Side-chain replacements in a minibinder against an NAD-dependent epimerase/dehydratase

The starting design was a helical minibinder of 78 residues, modelled against an NAD-dependent epimerase/dehydratase family protein from Pseudomonadota. All structures and binding effects described here were computed, not measured.

Target sequence: MKILLTGAGGFVGGHLLRTAIETFGHDNVVALTSRELDGVQSVVAKGHDLSQLGPDRFNDIDVLIHAGAFTPKSGQEANDIEACGRNISFTENLLRFQFASLKKVVFTSTLDVYAAAERISESTPLAPATLYGASKLYGEKMVEVFASQRSISHEILRLGHIYGPGEEAYQKILPLTISNILSGKPVQIWGGGEELRSFIYIEDIVSAILKAVTCDTGERVINIVGGAPISIKALVEKLVVISGRSVQVNHQAVSTRGRDFVFDNRLLKKTLLAEEYDFDRGLTAEFNHMLLKLQSVQDH

Starting binder: MNEYIEQVLKAKTVEEFAKVANEVMQEGDPELVKELIRTYAKKSGKSVQEILDSFYDDDDDLRAYQLGLVIREVIKEQ

A model of the two together, with the target as the first chain:
């Protein structure tokens, strides 16, 4: 079984590539990348320009994992017309290849396709509020049509809010809180910290994606999300305990409250991920990763 | 003039503004964050509501989501 992976250069993609090689063997994993990557069979398409590749280039591929996309870091980026449009054109150009041996497409999408709801499931109405969400939803439809026209299998995996080693590349609550603890700065809680968030561990994301390669779930769409919501306040308390440090926690007065992000992940548990990684162990792994990184800088 | 205020005055995009404001959020200075929001609104010609609307404010990826809380607080104070 030969697997083509797009998006191998990103946070998820890097973990996914490594585990795919370990699971399926080096000779069975090919990365489509914008730049060369060490230790992997790669097809390099600079600037994601596929026009230099012959239409038969991927005729030996049995499974496509299409995880490559522009992923915004801000509201402005989420509505960047050109970048979000490239999500559509890149998927279109990828799906124009012959893929003479292709048996399955696994497409990573986003929870940003859903309308706001107190509890989100795969049956929640779709109402993307951004060009990013719309671009990924369009990609979902392109994959569905492509798979139907070829009578092949497909799986749409809408990824949740990911945590774990490497998340510090993003300016999110977990790495920012850990950074303050490690530098001896007070941790800031804005308002009551009562907003609920659902986190899914990076290795669980990878495990679910790779199981979708070999497993026929009978489901077209599965949310890959954490099912155990936690408040910002409780999250900070866990990180302080994990640190083993005396940490000052400041409660900043703000009268407003953000919304909760709560999900029904029973479909995920039934199909691709029977058990989520232990949250305290996952938080400890992220904390220790950042501690080791800081100690490396300080030793120099 | 405060170094963060100078950076916001040079910000060409909401993203550049948010980066500065999030740094002050992490330091825990709510009045300076509010001042940065008001400074960016005046400089950009946008209302504070328009600034909030240009964020993906229901997503926990919005530069430590907490900036949206303070932006809403400024709206309430108007």
């Amino acid at each position: 079984m030969k697997i083509l992976l797009t998006g191998a250069g990103g946070f998820v993609g890097g973990h996914l590539l490594r585990t795919a090689i370990e699971t399926f063997g080096h000779d069975n994993v090919v990365a489509l990348t914008s730049r060369e990557l060490d230790g992997v069979q790669s097809v390099v398409a600079k600037g994601h320009d596929l026009s230099q590749l012959g239409p038969d280039r991927f005729n030996d591929i049995d499974v496509l994992i299409h995880a490559g996309a522009f992923t915004p870091k801000s509201g402005q980026e989420a509505n960047d017309i050109e970048a979000c449009g490239r999500n559509i054109s890149f998927t279109e150009n990828l799906l124009r290849f012959q893929f003479a041996s292709l048996k399955k497409v696994v497409f990573t999408s986003t929870l940003d396709v859903y309308a706001a709801a107190e509890r989100i499931s795969e049956s929640t109405p779709l109402a993307p509020a951004t060009l990013y969400g719309a671009s990924k939803l369009y990609g979902e439809k392109m994959v569905e049509v492509f798979a139907s026209q070829r009578s092949i299998s497909h799986e749409i995996l809408r990824l949740g809010h990911i945590y774990g080693p490497g998340e510090e590349a993003y300016q999110k609550i977990l790495p920012l809180t850990i950074s303050n603890i490690l530098s001896g700065k007070p941790v800031q809680i804005w308002g009551g910290g009562e907003e609920l968030r659902s986190f899914i561990y990076i290795e669980d994301i990878v495990s679910a994606i790779l199981k979708a390669v070999t497993c026929d779930t009978g489901e077209r769409v599965i949310n890959i999300v954490g099912g155990a919501p936690i408040s910002i306040k409780a999250l900070v308390e866990k990180l302080v305990v994990i640190s083993g440090r005396s940490v000052q926690v400041n409660h900043q007065a703000v009268s407003t409250r953000g919304r909760d992000f709560v999900f029904d992940n029973r479909l995920l548990k039934k199909t691709l991920l029977a058990e989520e990684y232990d949250f305290d162990r996952g938080l400890t792994a992220e904390f220790n990763h950042m501690l080791l990184k800081l100690q490396s800088v300080q030793d120099h | 003039m405060n170094e963060y205020i100078e950076q916001v005055l040079k910000a060409k995009t909401v993203e550049e503004f948010a980066k500065v404001a999030n740094e002050v959020m992490q330091e825990g200075d709510p009045e300076l964050v509010k001042e940065l929001i008001r400074t960016y609104a005046k400089k950009s010609g946008k209302s504070v509501q328009e600034i909030l609307d240009s964020f993906y404010d229901d997503d926990d990826d919005l530069r430590a989501y907490q900036l949206g809380l303070v932006i809403r607080e400024v709206i309430k104070e108007q």

The binder's fifth helix lay across the target's W190 and the loop from V254 to R257. Binder M25 and P30 also met W190, and Q26, in the second helix, hydrogen-bonded to target N180. The acidic loop before the fifth helix faced target D112, H161 and R197.

In the first trial, introducing F55V and D59S increased the predicted affinity, and the result became the working design. Position 55, in the fourth helix, only grazed the target with either side chain. Loop residue D59 had sat near the like charge of target D112, so serine may have relieved a repulsion, though the two replacements were not tested separately. Nearby, binder D60 gained a salt bridge to target K172, and D61 settled against S74 and G75.

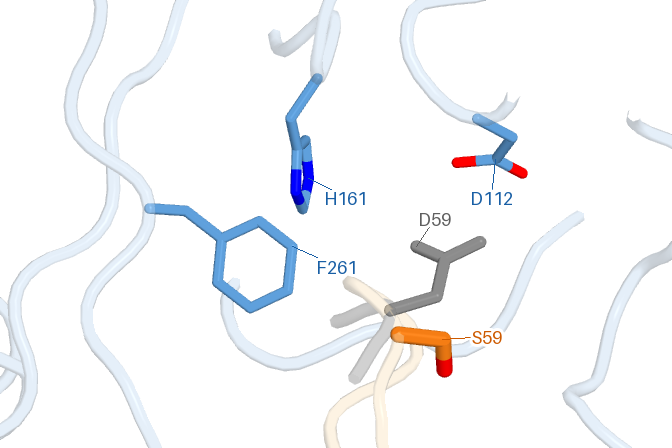
D59S near target D112, H161 and F261, with the old side chain gray, the new one orange and target residues blue. Dashes in these pictures mark polar contacts in a single prediction; the description keeps to bonds found in a majority of the models.

R72Y, in the fifth helix, weakened the modelled affinity and was dropped. Both side chains rested on target T256, but binder L69 lost its backbone hydrogen bond to T256 and its contact with R257. The rigid ring may have disturbed the seating of that target loop.

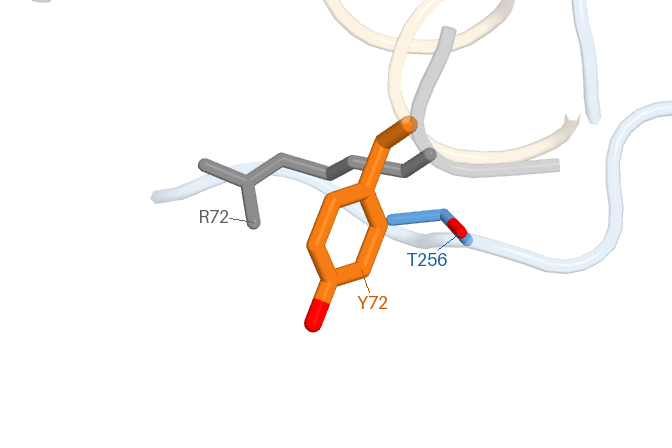
R72Y beside target T256.

For L62F the computed outlook was positive, and it was carried forward. Leucine, early in the fifth helix, had reached only target I173. Phenylalanine spread across K172, I173, L176 and I232, and its backbone hydrogen-bonded to that of Q171. The larger ring probably filled a mostly hydrophobic patch that leucine had left partly open.

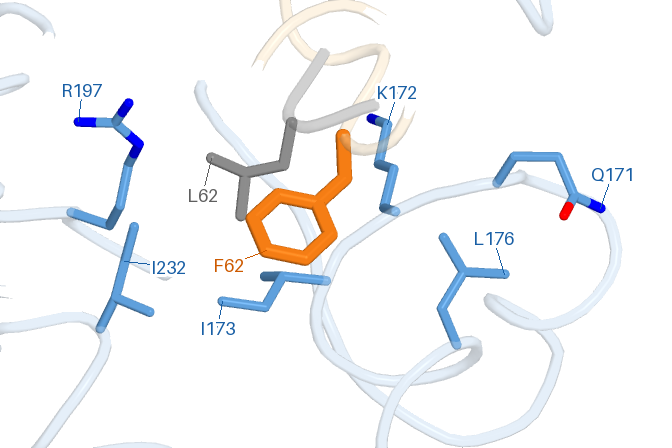
L62F among target Q171, K172, I173, L176 and I232.

The calculations found E27D roughly neutral toward complex formation, so E27 stayed. Both acids, at the end of the second helix, merely brushed target Q188, leaving little for the shortening to change.

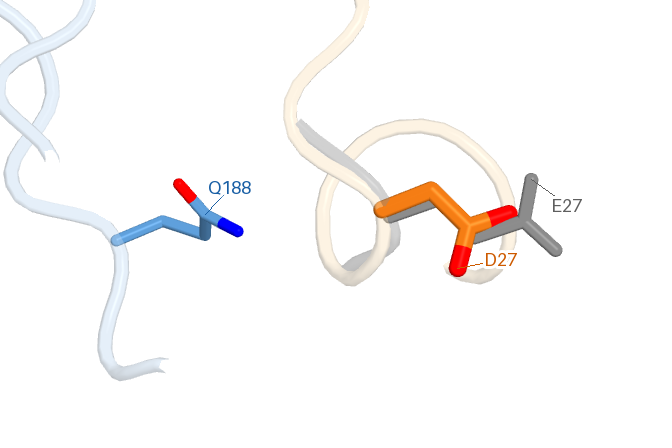
E27D near target Q188.

Introducing Q66D decreased the predicted affinity, and it was set aside. Glutamine, in the fifth helix, had lain against target W190 and hydrogen-bonded to the backbone of Q188. Aspartate kept only the W190 contact, and binder Q26 lost its bonds to N180 and P186. A shorter, charged side chain with no hydrogen to donate seemed a poor substitute beside this strand.

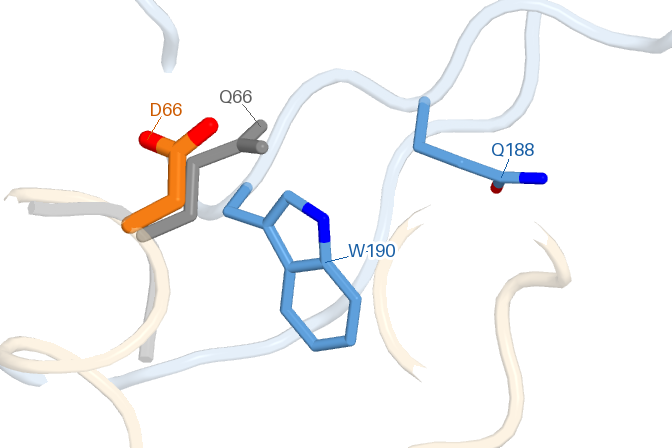
Q66D with target Q188 and W190.

E27Y with D61T greatly weakened the modelled affinity, and the pair was discarded. Y27 made a backbone hydrogen bond to target Q188, but T61 gave up the aspartate's contacts with S74 and G75, including a hydrogen bond to the G75 backbone. The binder moved on the target, and its D58 lost a salt bridge to R259. Losing the D61 anchor was the likelier cause, although it was not isolated.

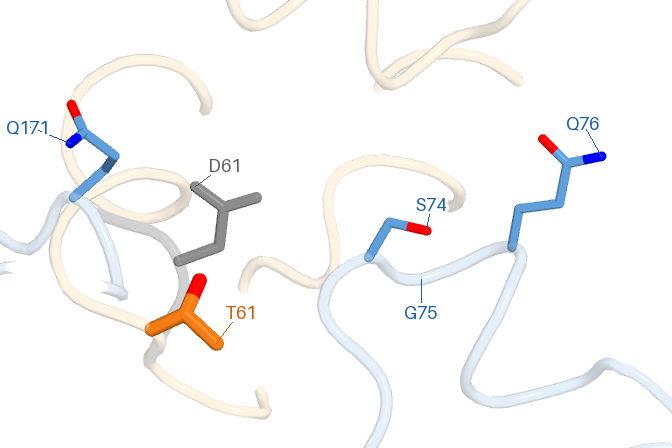
D61T with target S74, G75, Q76 and Q171.

For E15H with F62M the computed outlook was strongly negative, and neither was kept. Position 15, in the second helix, touched target Q76 either way. Methionine retained I173 and I232 but lost K172, L176 and the backbone bond to Q171. This suggested again that the patch suited a broad ring, though H15 may have contributed.

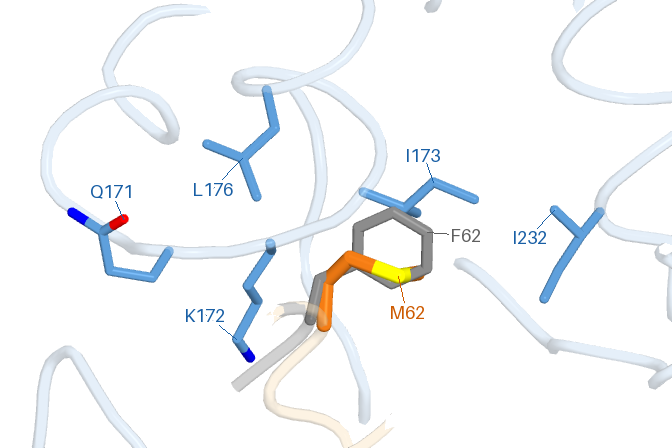
F62M among target Q171, K172, I173, L176 and I232.

The calculations showed E27Q with D58G to be about neutral, and the working design stood. Position 27 remained at the fringe of target Q188, while glycine removed the loop's salt bridge to R259 and made no lasting contact. That bridge apparently mattered little, perhaps because water competes well for such charges.

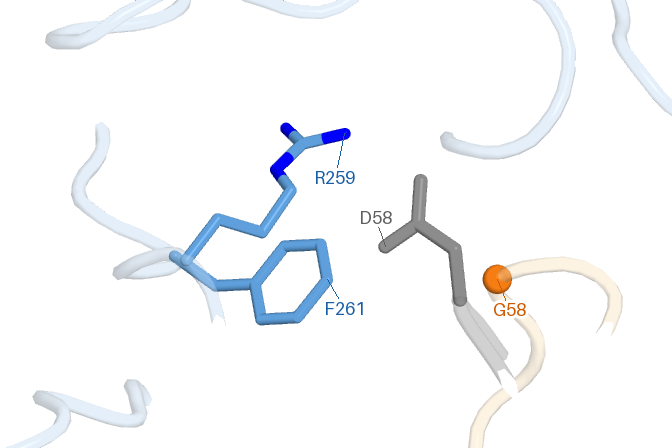
D58G near target R259 and F261.

Introducing Y56F and F62Y left the predicted affinity much the same, and neither was adopted. In the loop, F56 kept target G75 but lost Q76 and N79. Y62 lost I232 while preserving the other contacts of phenylalanine, so either aromatic ring appeared acceptable there.

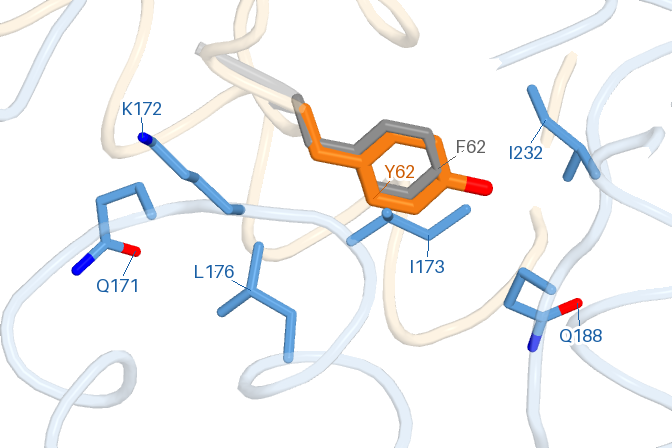
F62Y among target Q171, K172, I173, L176 and I232.

Q26Y with E27L weakened the modelled affinity, and the pair was dropped. Glutamine had hydrogen-bonded to target N180 and the backbone of P186. Tyrosine only leaned on N180, although the backbone bond to Q188 survived. Since L27 hardly reached the target, the missing amide bonds were the more plausible explanation.

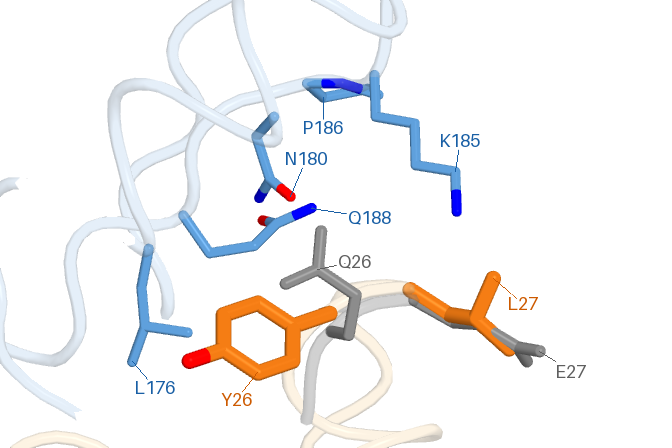
Q26Y and E27L near target N180, P186 and Q188.

For D61Q with E73R the computed outlook was strongly negative, and both were rejected. Q61 held no stable contact where aspartate had gripped target S74 and G75. R73, late in the fifth helix, lost the glutamate's contact with V254 and its hydrogen bonds to the side chain and backbone of S255. The binder repositioned, probably because two separate anchors had gone at once, and the cost could not be divided between them.

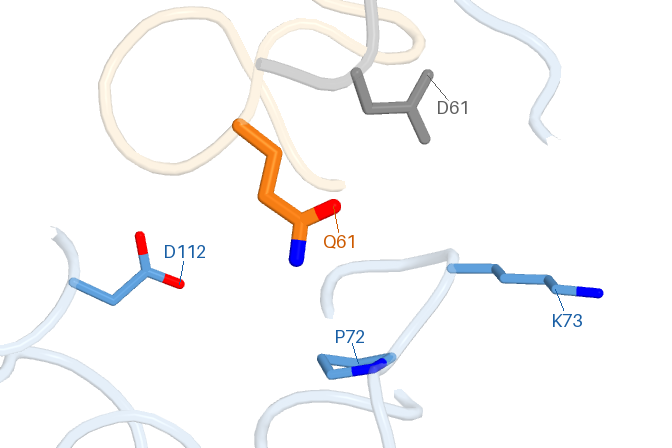
D61Q near target P72, K73 and D112, with the old binder superimposed on the new pose.

The calculations put E27A with K76M at about neutral, so nothing was carried forward. Alanine skimmed target Q188 as glutamate had. Methionine, near the binder's C terminus, gave up the lysine's hydrogen bond to S255, which appeared dispensable.

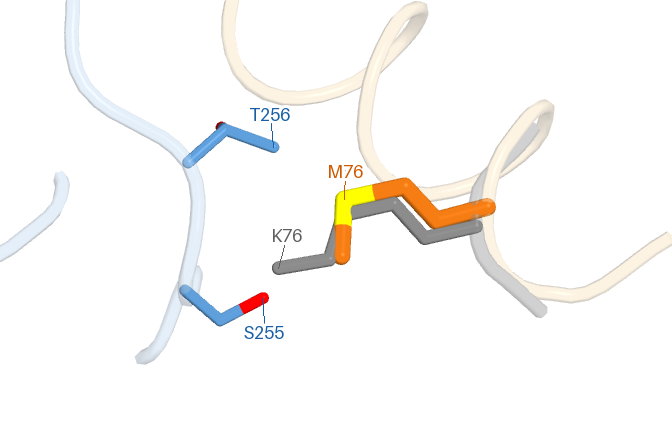
K76M beside target S255 and T256.

Introducing D60E and Y65H increased the predicted affinity, and both entered the working design. The longer acid in the loop kept the salt bridge to target K172 and also reached H161. H65, in the fifth helix, stayed against E195 and I232 but lost the tyrosine's hydrogen bonds to E195 and G258. The added reach of E60 may have helped, but the contacts did not fully explain the gain or assign it to either replacement.

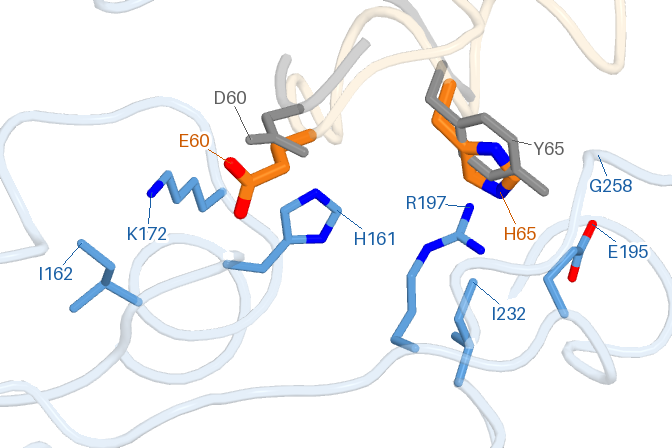
Y65H and D60E with target H161, K172, E195, I232 and G258.

Y56K with E60G weakened the modelled affinity, and neither was retained. Lysine scarcely met the target where tyrosine had covered G75, Q76 and N79. Glycine abandoned H161 and the K172 salt bridge, and binder F62 lost its hold on Q171 and I232. Either replacement could have loosened the loop.

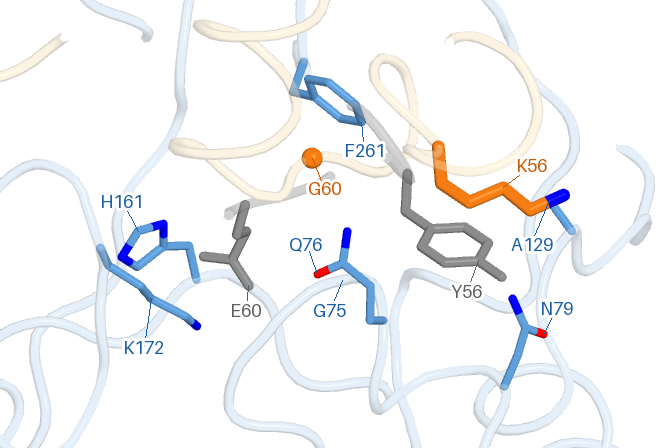
E60G and Y56K with target G75, Q76, N79, H161 and K172.

For S54A with E73Q the computed outlook was about neutral, and the working design was unchanged. Position 54, in the fourth helix, only brushed target Q76. Q73 lost the V254 contact but kept both hydrogen bonds to S255, suggesting that these bonds counted for more than the negative charge.

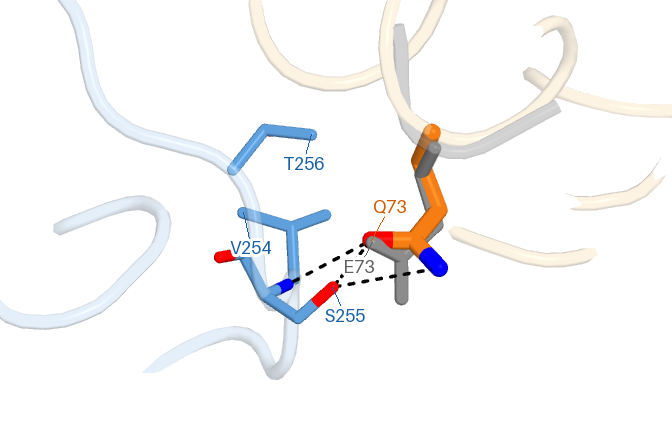
E73Q beside target V254, S255 and T256.

The calculations indicated that E60G alone disfavored complex formation, so E60 stayed. Glycine again lost target H161 and the salt bridge to K172. The replacement was therefore costly even without Y56K, presumably through those lost contacts and perhaps a more flexible loop.

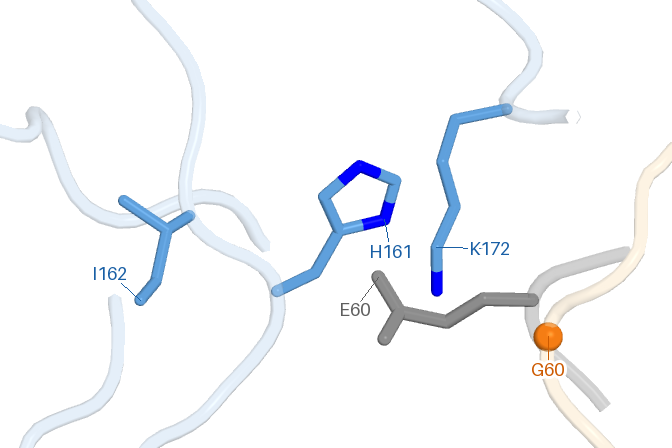
E60G near target H161, I162 and K172.

Introducing L69R sharply decreased the predicted affinity, and it was discarded. Leucine, midway along the fifth helix, had nestled among target W190, V254, T256 and R257. Arginine gained a salt bridge to E195 and a hydrogen bond to the W190 backbone, but no longer packed against W190 or T256, and binder E60 came away from H161 and K172. The new polar bonds probably could not repay the lost packing and the cost of burying a charge.

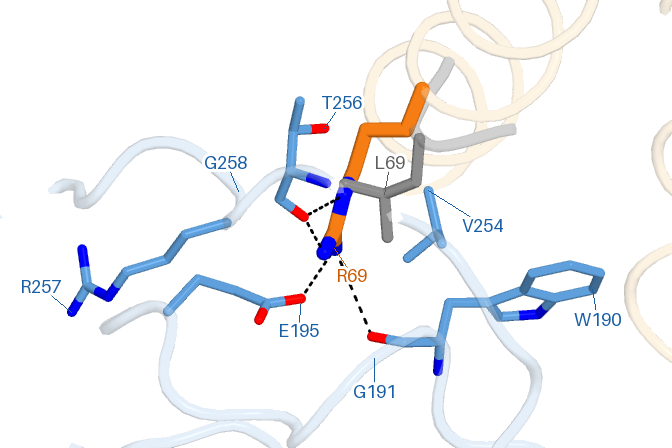
L69R among target W190, E195, V254, T256 and R257.

The best design overall carried F55V, D59S, D60E, L62F and Y65H. It was predicted to bind far better than the start, with a confidently modelled interface.

Final binder: MNEYIEQVLKAKTVEEFAKVANEVMQEGDPELVKELIRTYAKKSGKSVQEILDSVYDDSEDFRAHQLGLVIREVIKEQ

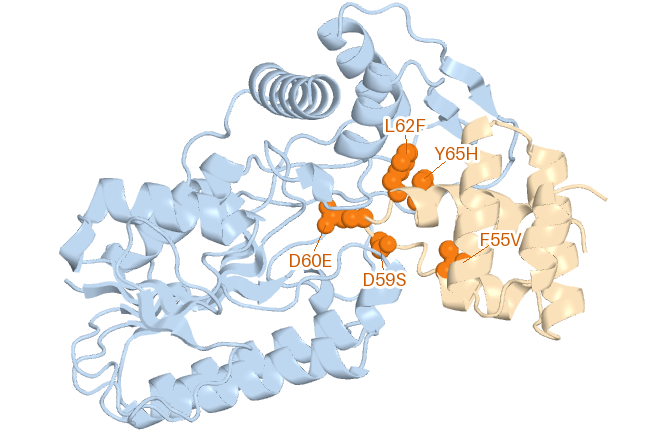
The final complex, with the target pale blue, the binder pale orange and side chains that differ from the start as orange spheres.

The predictions favored two hydrophobic anchors on the binder: an aromatic ring at 62 against target I173 and L176, and leucine at 69 between W190 and the V254 to R257 loop. Binder M25, P30 and V70 also covered W190, but were never varied. Around these, the models preferred glutamine at 26 and 66, an acid at 60 to meet target K172, and arginine over tyrosine at 72. Evidence from paired replacements also supported aspartate at 61 against target S74 and G75, glutamate or glutamine at 73 for S255, and a neutral residue at 59.

Binder positions 27, 54, 58 and 76 appeared tolerant of change. The predictions argued against arginine at 69, aspartate at 66, glycine at 60 and, less directly, a nonaromatic side chain at 62 or the loss of the hydrogen bonds at 26, 61 and 73.